User: How does a binder grip a surface made largely of loops, where prolines, valines and a tryptophan lie beside polar arginine and glutamine side chains? The target is a bacterial carboxypeptidase regulatory-like domain-containing protein, and the binder is a nanobody.

Target: MLPAHATSGIDGEVILRPVSPVEWPGMVNQRPYQALIGVADGAGRHVAEVRSDPGGRFRIILEPGTYVLQPESEAIYPQAPAQTVTVEKDQFTPVRIIYDSGIR

Starting nanobody: QVQLQESGGGLVQPGGSLRLSCAASGFTFSDNPMYWVRQAPEKGLEWVSVIIPSGDWTYYADSVKGRFTVSRDNAKNTLYLQMNSLKPEDAAQYYCAKPNEDPMSYDPWVRGQGTQVTVSS

Advisor: It has to cover the greasy patches while leaving the polar groups with hydrogen-bond partners. All structures and binding outcomes here are computed, and none has been measured. Numbering runs sequentially along each chain rather than following an antibody scheme. Each mutant is built on and compared with the reference, the best design so far.

User: Binder Tyr59 in CDR2 rests on target Val22 and Trp24, and the backbone of Asn100 in CDR3 hydrogen-bonds to target Arg31. Rate Y59W/N100F as positive, negative or null for affinity.

Advisor: Null, most likely, by prediction, so the reference stays. Trp59 keeps only target Val22, while binder Pro108 and Trp109 pick up target Val19. Phe100 retains the backbone bond, which presumably needs no particular side chain.

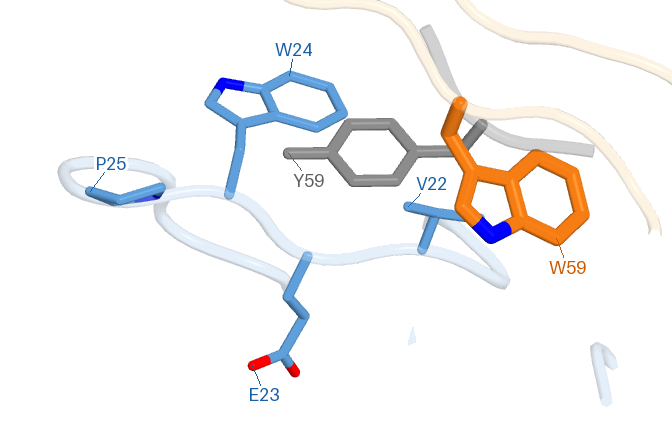
Y59W, with the old side chain gray, the new one orange, and target Val22, Glu23, Trp24 and Pro25 blue. Only one of the repeated predictions is pictured each time, with dashes for its possible hydrogen bonds; the description keeps to bonds found in a majority of the models.

User: Met104 in CDR3 lies against target Gln34. What is the expected affinity change for M104R?

Advisor: An increase, making this the new reference. Arg104 only grazes target Tyr33 and Gln34, so the contacts do not explain the predicted gain.

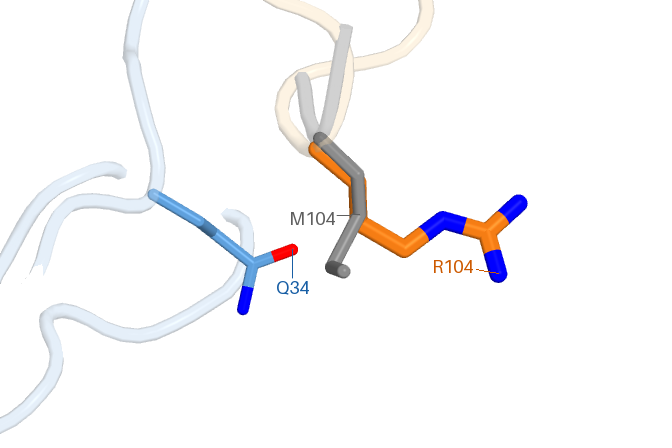
M104R beside target Gln34.

User: Binder Pro33 in CDR1 touches target Trp24, and Trp57 in CDR2 covers target Trp24 and Pro25. Pro103 in CDR3 meets target Pro54 and pairs backbones with target Gln34. Up, down or flat: how does P33I/W57M/P103W affect binding?

Advisor: Far down in the prediction, with no reliable placement of the binder. Replacing two prolines with larger residues may disturb the loops, but no single change can be blamed.

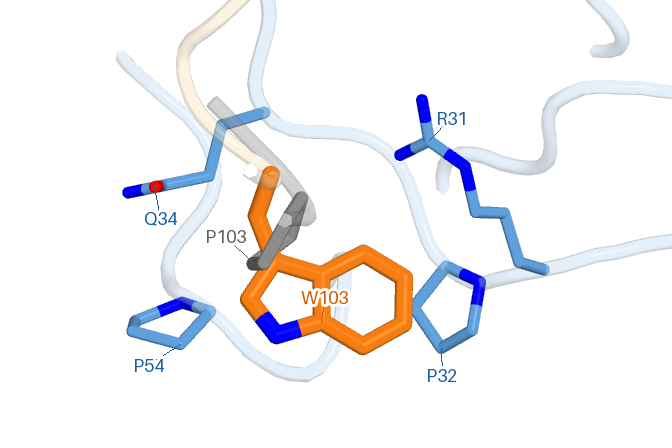
P103W among target Arg31, Pro32, Gln34 and Pro54.

User: Binder Tyr59 contacts target Val22 and Trp24. In CDR3, the Asp102 backbone bonds to target Arg31, and Trp109 sits on target Pro21. So if I introduce Y59M/D102Y/W109I, does binding go down?

Advisor: Yes, predicted binding drops sharply, and no trustworthy pose emerges. Removing two aromatic rings from the hydrophobic patch could be responsible, though the three effects are inseparable.

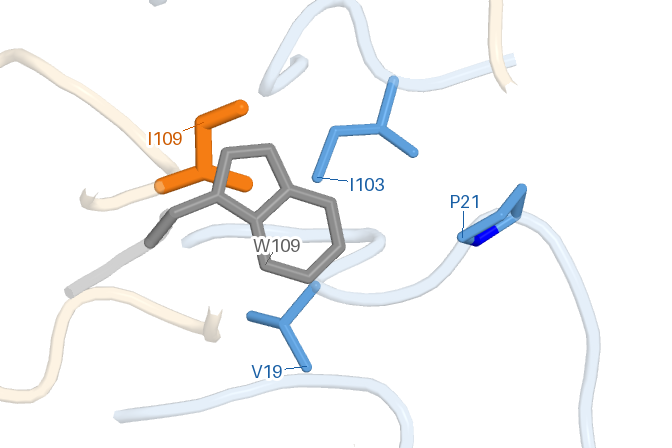
W109I near target Val19, Pro21 and Ile103.

User: In CDR3, Tyr106 touches target Tyr33 and Pro78, Pro108 touches target Ile103, and Trp109 touches target Pro21. Does Y106P/P108L/W109F hurt binding?

Advisor: No, it is predicted to help, and all three changes enter the reference. Pro106 keeps target Pro78, Phe109 keeps target Pro21, and Leu108 spreads over target Leu16, Val19, Ser101 and Ile103. Binder Arg104 settles against target Gln34, and binder Asp107 adds a backbone bond to target Arg31, although two packing contacts outside CDR3 disappear. The loop may fit better as a whole.

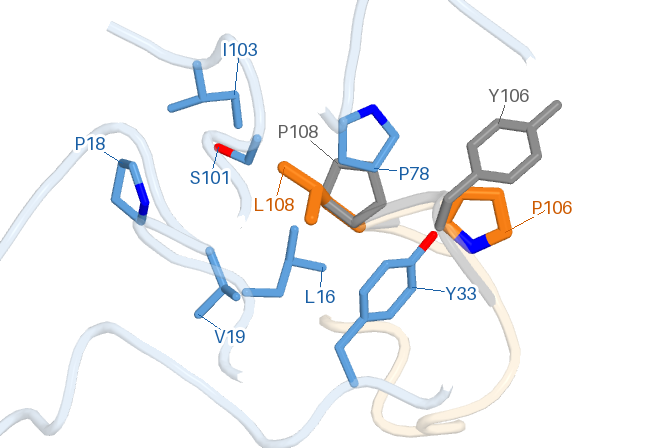
P108L and Y106P with target Leu16, Val19, Tyr33, Pro78, Ser101 and Ile103.

User: With binder Leu108 on that mostly aliphatic patch, would L108N strengthen the grip?

Advisor: No, it weakens the modelled grip. Asn108 keeps target Val19 and Ile103 and hydrogen-bonds to Arg31, but loses Leu16 and Ser101. The new bond probably cannot repay the cost of putting an amide against hydrocarbon.

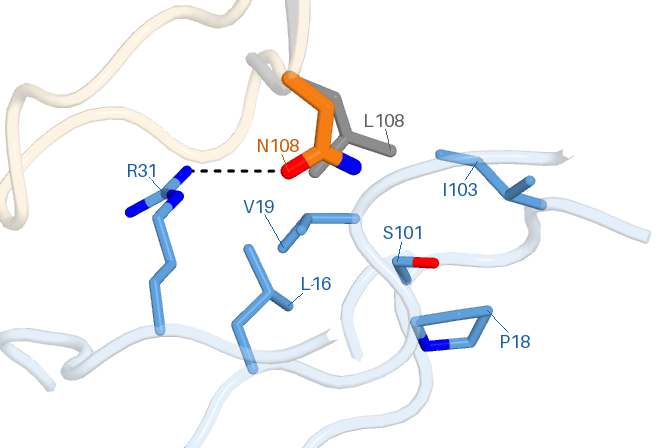
L108N with target Leu16, Val19, Arg31, Ser101 and Ile103.

User: Binder Trp57 now lies across target Val22, Trp24 and Pro25. Is W57I positive, negative or null for affinity?

Advisor: Null is the prediction. Ile57 makes no lasting contact, but binder Trp47 and Tyr59 take up target Val22 and Trp24 respectively, perhaps compensating.

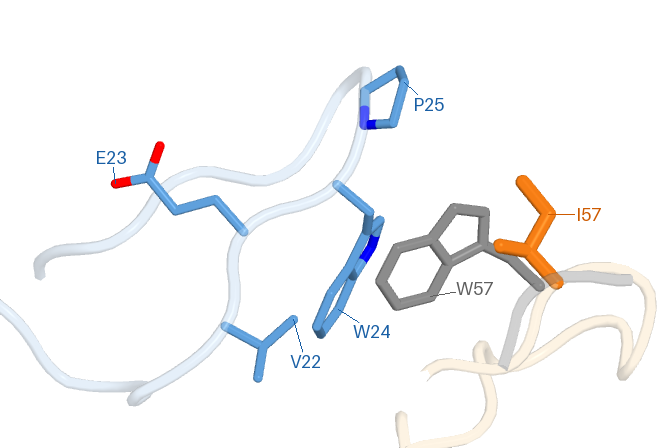
W57I near target Val22, Trp24 and Pro25.

User: What affinity change is expected if W57S replaces that same ring with a small polar group?

Advisor: None to speak of, so the reference keeps Trp57. Ser57 also lacks a stable contact, and the same neighbours step in, suggesting that the ring is dispensable.

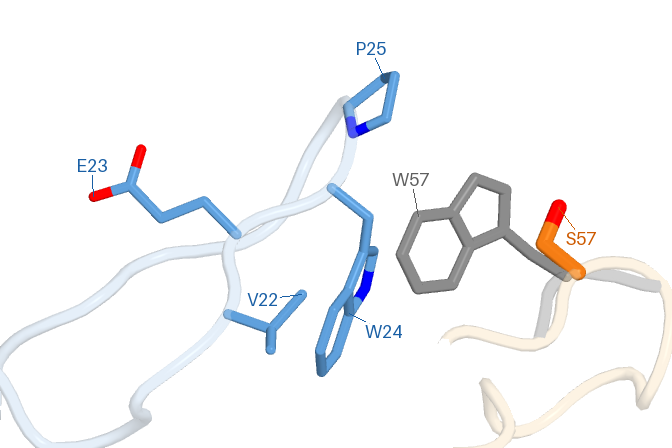
W57S near target Val22, Trp24 and Pro25.

User: Binder Tyr59 touches target Val22, and binder Leu108 covers target Leu16, Val19, Ser101 and Ile103. Up, down or flat for Y59W/L108W?

Advisor: Down, by a large predicted margin. Trp59 keeps its contact, while Trp108 trades target Leu16 and Ser101 for Pro21. Binder Phe109 loses that proline, and binder Trp57 loses target Pro25. Since Y59W is tolerated alongside N100F, excess bulk at 108 is the likelier cause.

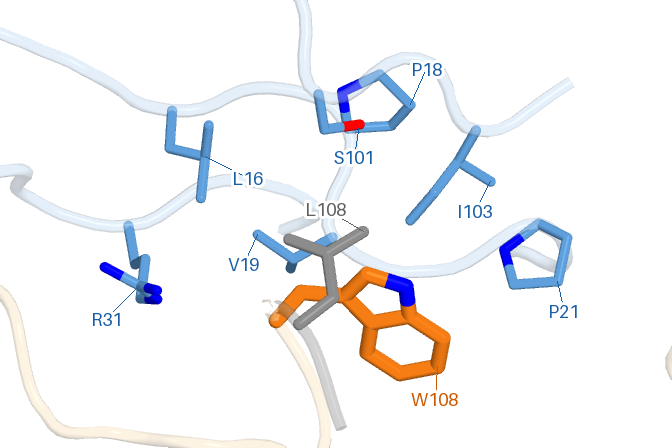
L108W with target Leu16, Val19, Pro21, Ser101 and Ile103.

User: In CDR2, Ile52 leans on target Trp24, and Trp57 on target Val22, Trp24 and Pro25. If I introduce I52P/W57N, does binding go down?

Advisor: No, it holds steady in the model. Pro52 still meets target Trp24, while Asn57 disengages. Binder Tyr35 loses target Trp24 and binder Phe109 loses target Pro21, but the binder's Trp47 and Tyr59 again fill in, which may offset the losses.

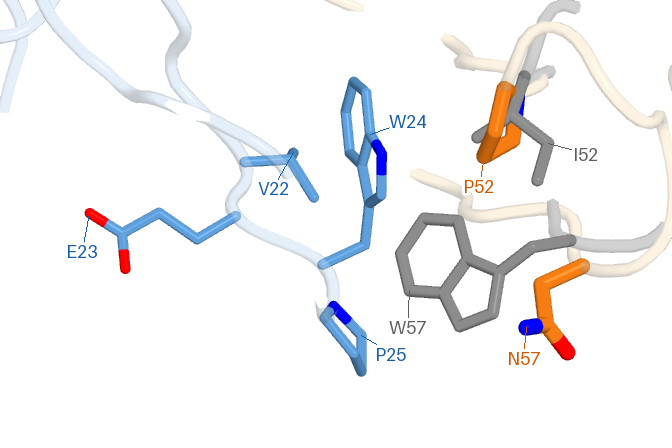
W57N and I52P beside target Val22, Trp24 and Pro25.

User: Binder Asn100 bonds through its backbone to target Arg31, and binder Leu108 still covers its aliphatic patch. Does N100D/L108P hurt binding?

Advisor: No, predicted binding improves, and this mutant becomes the reference. Asp100 keeps the backbone bond, and the restored Pro108 reaches target Leu16, Val19 and Ile103. Binder Trp47, Pro106 and Phe109 gain target Val22, Tyr33 and Ile103 respectively, while binder Trp57 leaves target Pro25. Proline may brace the loop, and a negative charge may suit the nearby arginine, but neither effect is isolated.

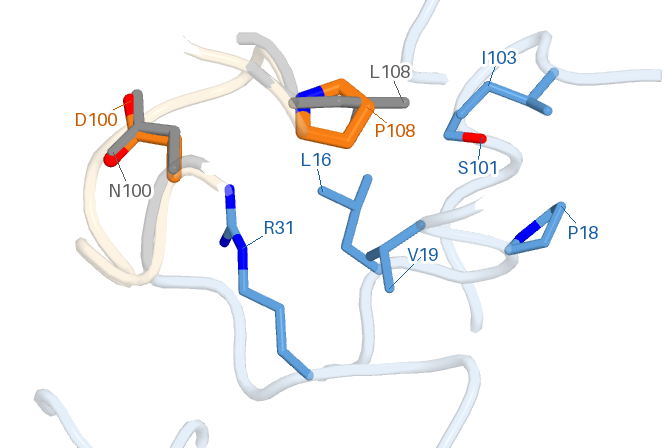
L108P and N100D with target Leu16, Val19, Arg31 and Ile103.

User: Binder Asp102 also offers its backbone to target Arg31. Would D102E strengthen the grip?

Advisor: No, computed binding stays roughly where it is. Glu102 preserves both the bond and the charge, so the extra length apparently matters little.

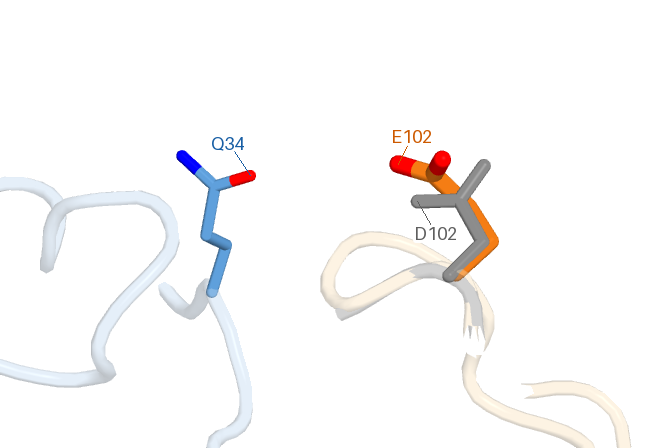
D102E with target Gln34.

User: Val50 in CDR2 sits against target Val22 and Trp24. Rate V50Y as positive, negative or null.

Advisor: Strongly negative, by prediction. Tyr50 touches both residues, but binder Pro33 and Ile52 lose target Trp24, and binder Pro103 no longer rests against target Gln34. The larger ring probably props the surfaces apart.

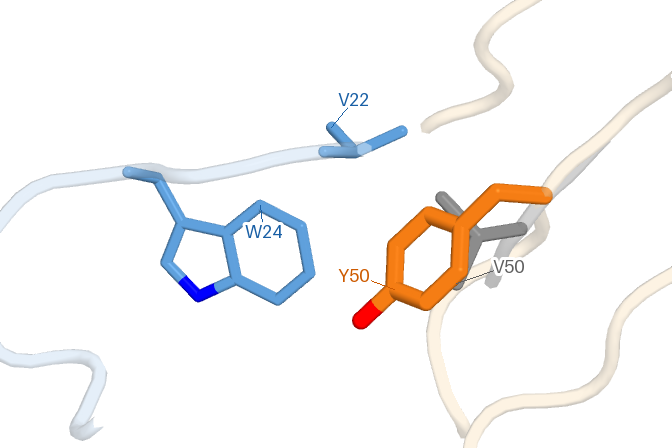
V50Y beside target Val22 and Trp24.

User: Binder Tyr59 contacts target Val22. What is the expected affinity change for Y59T?

Advisor: Essentially none. Thr59 still reaches that valine, so the contact seems not to require a ring.

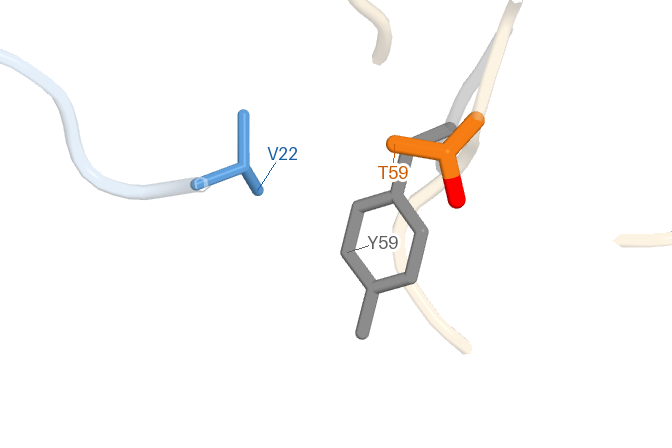
Y59T beside target Val22.

User: In CDR3, the Ser105 backbone bonds to target Arg31, and Phe109 lies on target Pro21 and Ile103. Up, down or flat for S105R/F109L?

Advisor: Down, as modelled. Arg105 keeps the backbone bond, but Leu109 has no persistent contact. Binder Tyr35 loses its hydrogen bond to target Ser20, and binder Trp47 shifts from target Val22 to Ile103. The missing ring is a plausible cause, though Arg105 may contribute.

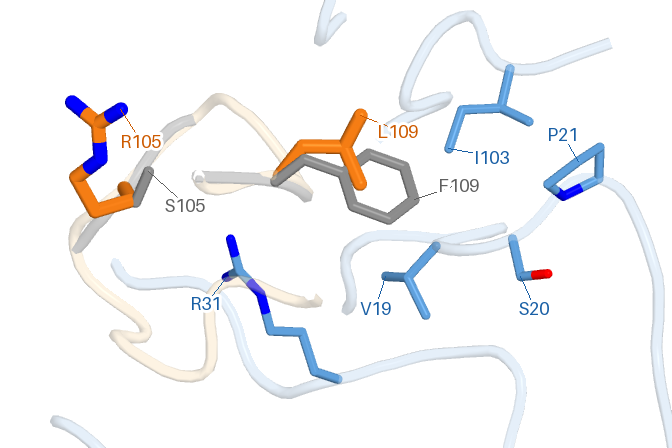
S105R and F109L with target Ser20, Pro21, Arg31 and Ile103.

User: Binder Trp57 now has no stable partner, while binder Pro108 touches target Leu16, Val19 and Ile103. If I introduce W57N/P108L, does binding go down?

Advisor: Yes, it is predicted to drop. Asn57 stays unengaged and Leu108 adds target Ser101, but binder Pro106 loses target Tyr33 and binder Phe109 loses target Ile103. Given the tolerance at 57, proline at 108 probably positions its neighbours better than leucine does in this loop.

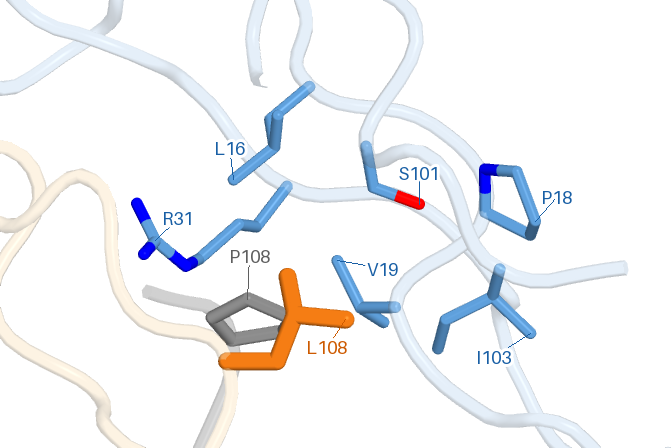
P108L with target Leu16, Val19, Ser101 and Ile103.

User: On the binder, Tyr59 meets target Val22, Arg104 meets target Gln34, and Pro106 meets target Tyr33 and Pro78. Does Y59F/R104N/P106D hurt binding?

Advisor: No, predicted binding is essentially unchanged. Phe59 adds target Trp24, Asn104 adds a hydrogen bond to target Arg51, and Asp106 forms one with target Tyr33 while keeping Pro78. The new bonds may merely replace bonds to water.

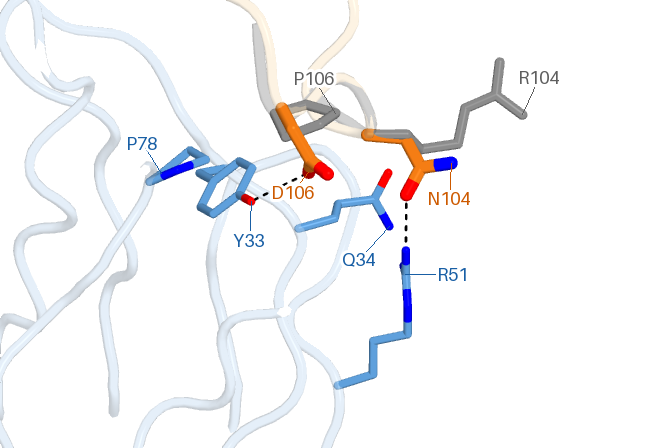
P106D and R104N with target Tyr33, Gln34, Arg51 and Pro78.

User: Would P106G, removing the binder ring that rests on target Tyr33 and Pro78, strengthen the grip?

Advisor: No, the modelled grip stays about the same. Gly106 only brushes target Leu16, Tyr33 and Pro78, and binder Trp47 loses target Val22. Binder Phe109 gains target Val19 and Ser20, possibly making up the difference.

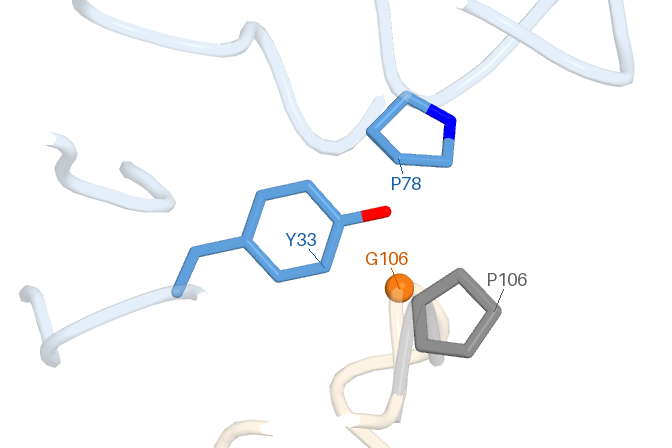
P106G near target Tyr33 and Pro78.

User: Binder Trp57 remains unengaged, and Glu101 in CDR3 just skims target Arg31. Rate W57N/E101Y as positive, negative or null.

Advisor: Null, according to the prediction. Asn57 finds no steady partner, and Tyr101 likewise only skims the arginine. Binder Phe109 gains target Val19 as binder Tyr59 loses target Val22. Both changed positions appear peripheral.

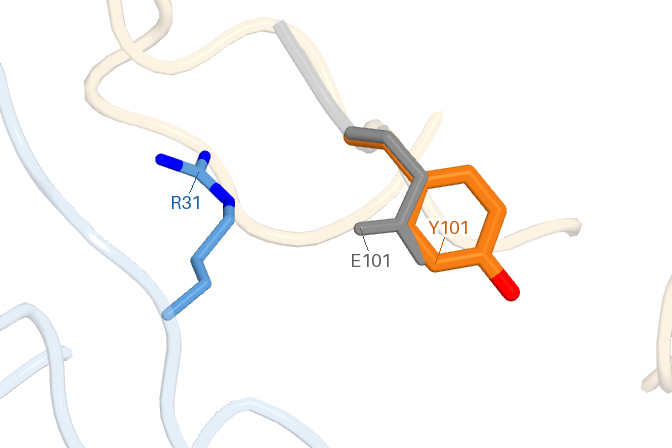
E101Y near target Arg31.

User: Which design ranks best overall?

Advisor: The one carrying N100D/M104R/Y106P/W109F relative to the start. Its predicted binding is far better, and its interface is modelled with confidence.

Best design: QVQLQESGGGLVQPGGSLRLSCAASGFTFSDNPMYWVRQAPEKGLEWVSVIIPSGDWTYYADSVKGRFTVSRDNAKNTLYLQMNSLKPEDAAQYYCAKPDEDPRSPDPFVRGQGTQVTVSS

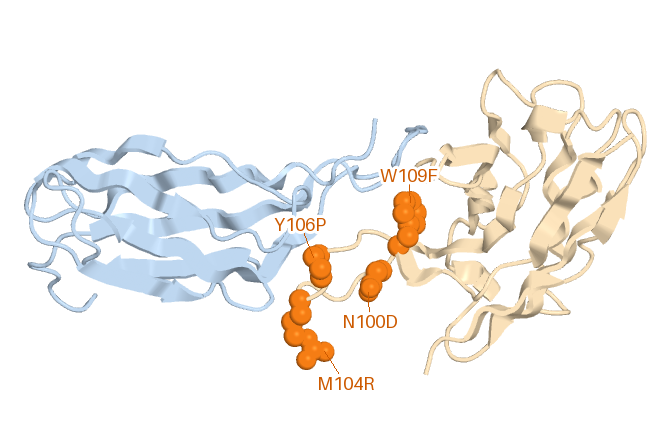
The whole final complex, with the target pale blue, the binder pale orange, and side chains that differ from the start as orange spheres.

User: So what does this target want from a binder?

Advisor: The predictions favor close hydrophobic packing beside a set of backbone hydrogen bonds. CDR3 presents the backbones of residues 100, 102, 105 and 107 to target Arg31, and that of Pro103 to target Gln34, so loop shape seems to matter most there. Binder Pro33, Val50 and Ile52 gather around target Trp24, framework Trp47 covers target Pro21 and Val22, and binder Tyr35 hydrogen-bonds to target Ser20.

For binder side chains, they favor a small hydrophobic residue at 50, a compact nonpolar one at 108, preferably proline, and probably an aromatic ring at 109 against target Pro21. Arginine outranks methionine at 104 for unclear reasons, while 57, 59 and 106 tolerate varied replacements. They disfavor bulky rings at 50 or 108, a polar amide at 108, and the combinations that remove the ring at 109 or both prolines at 33 and 103.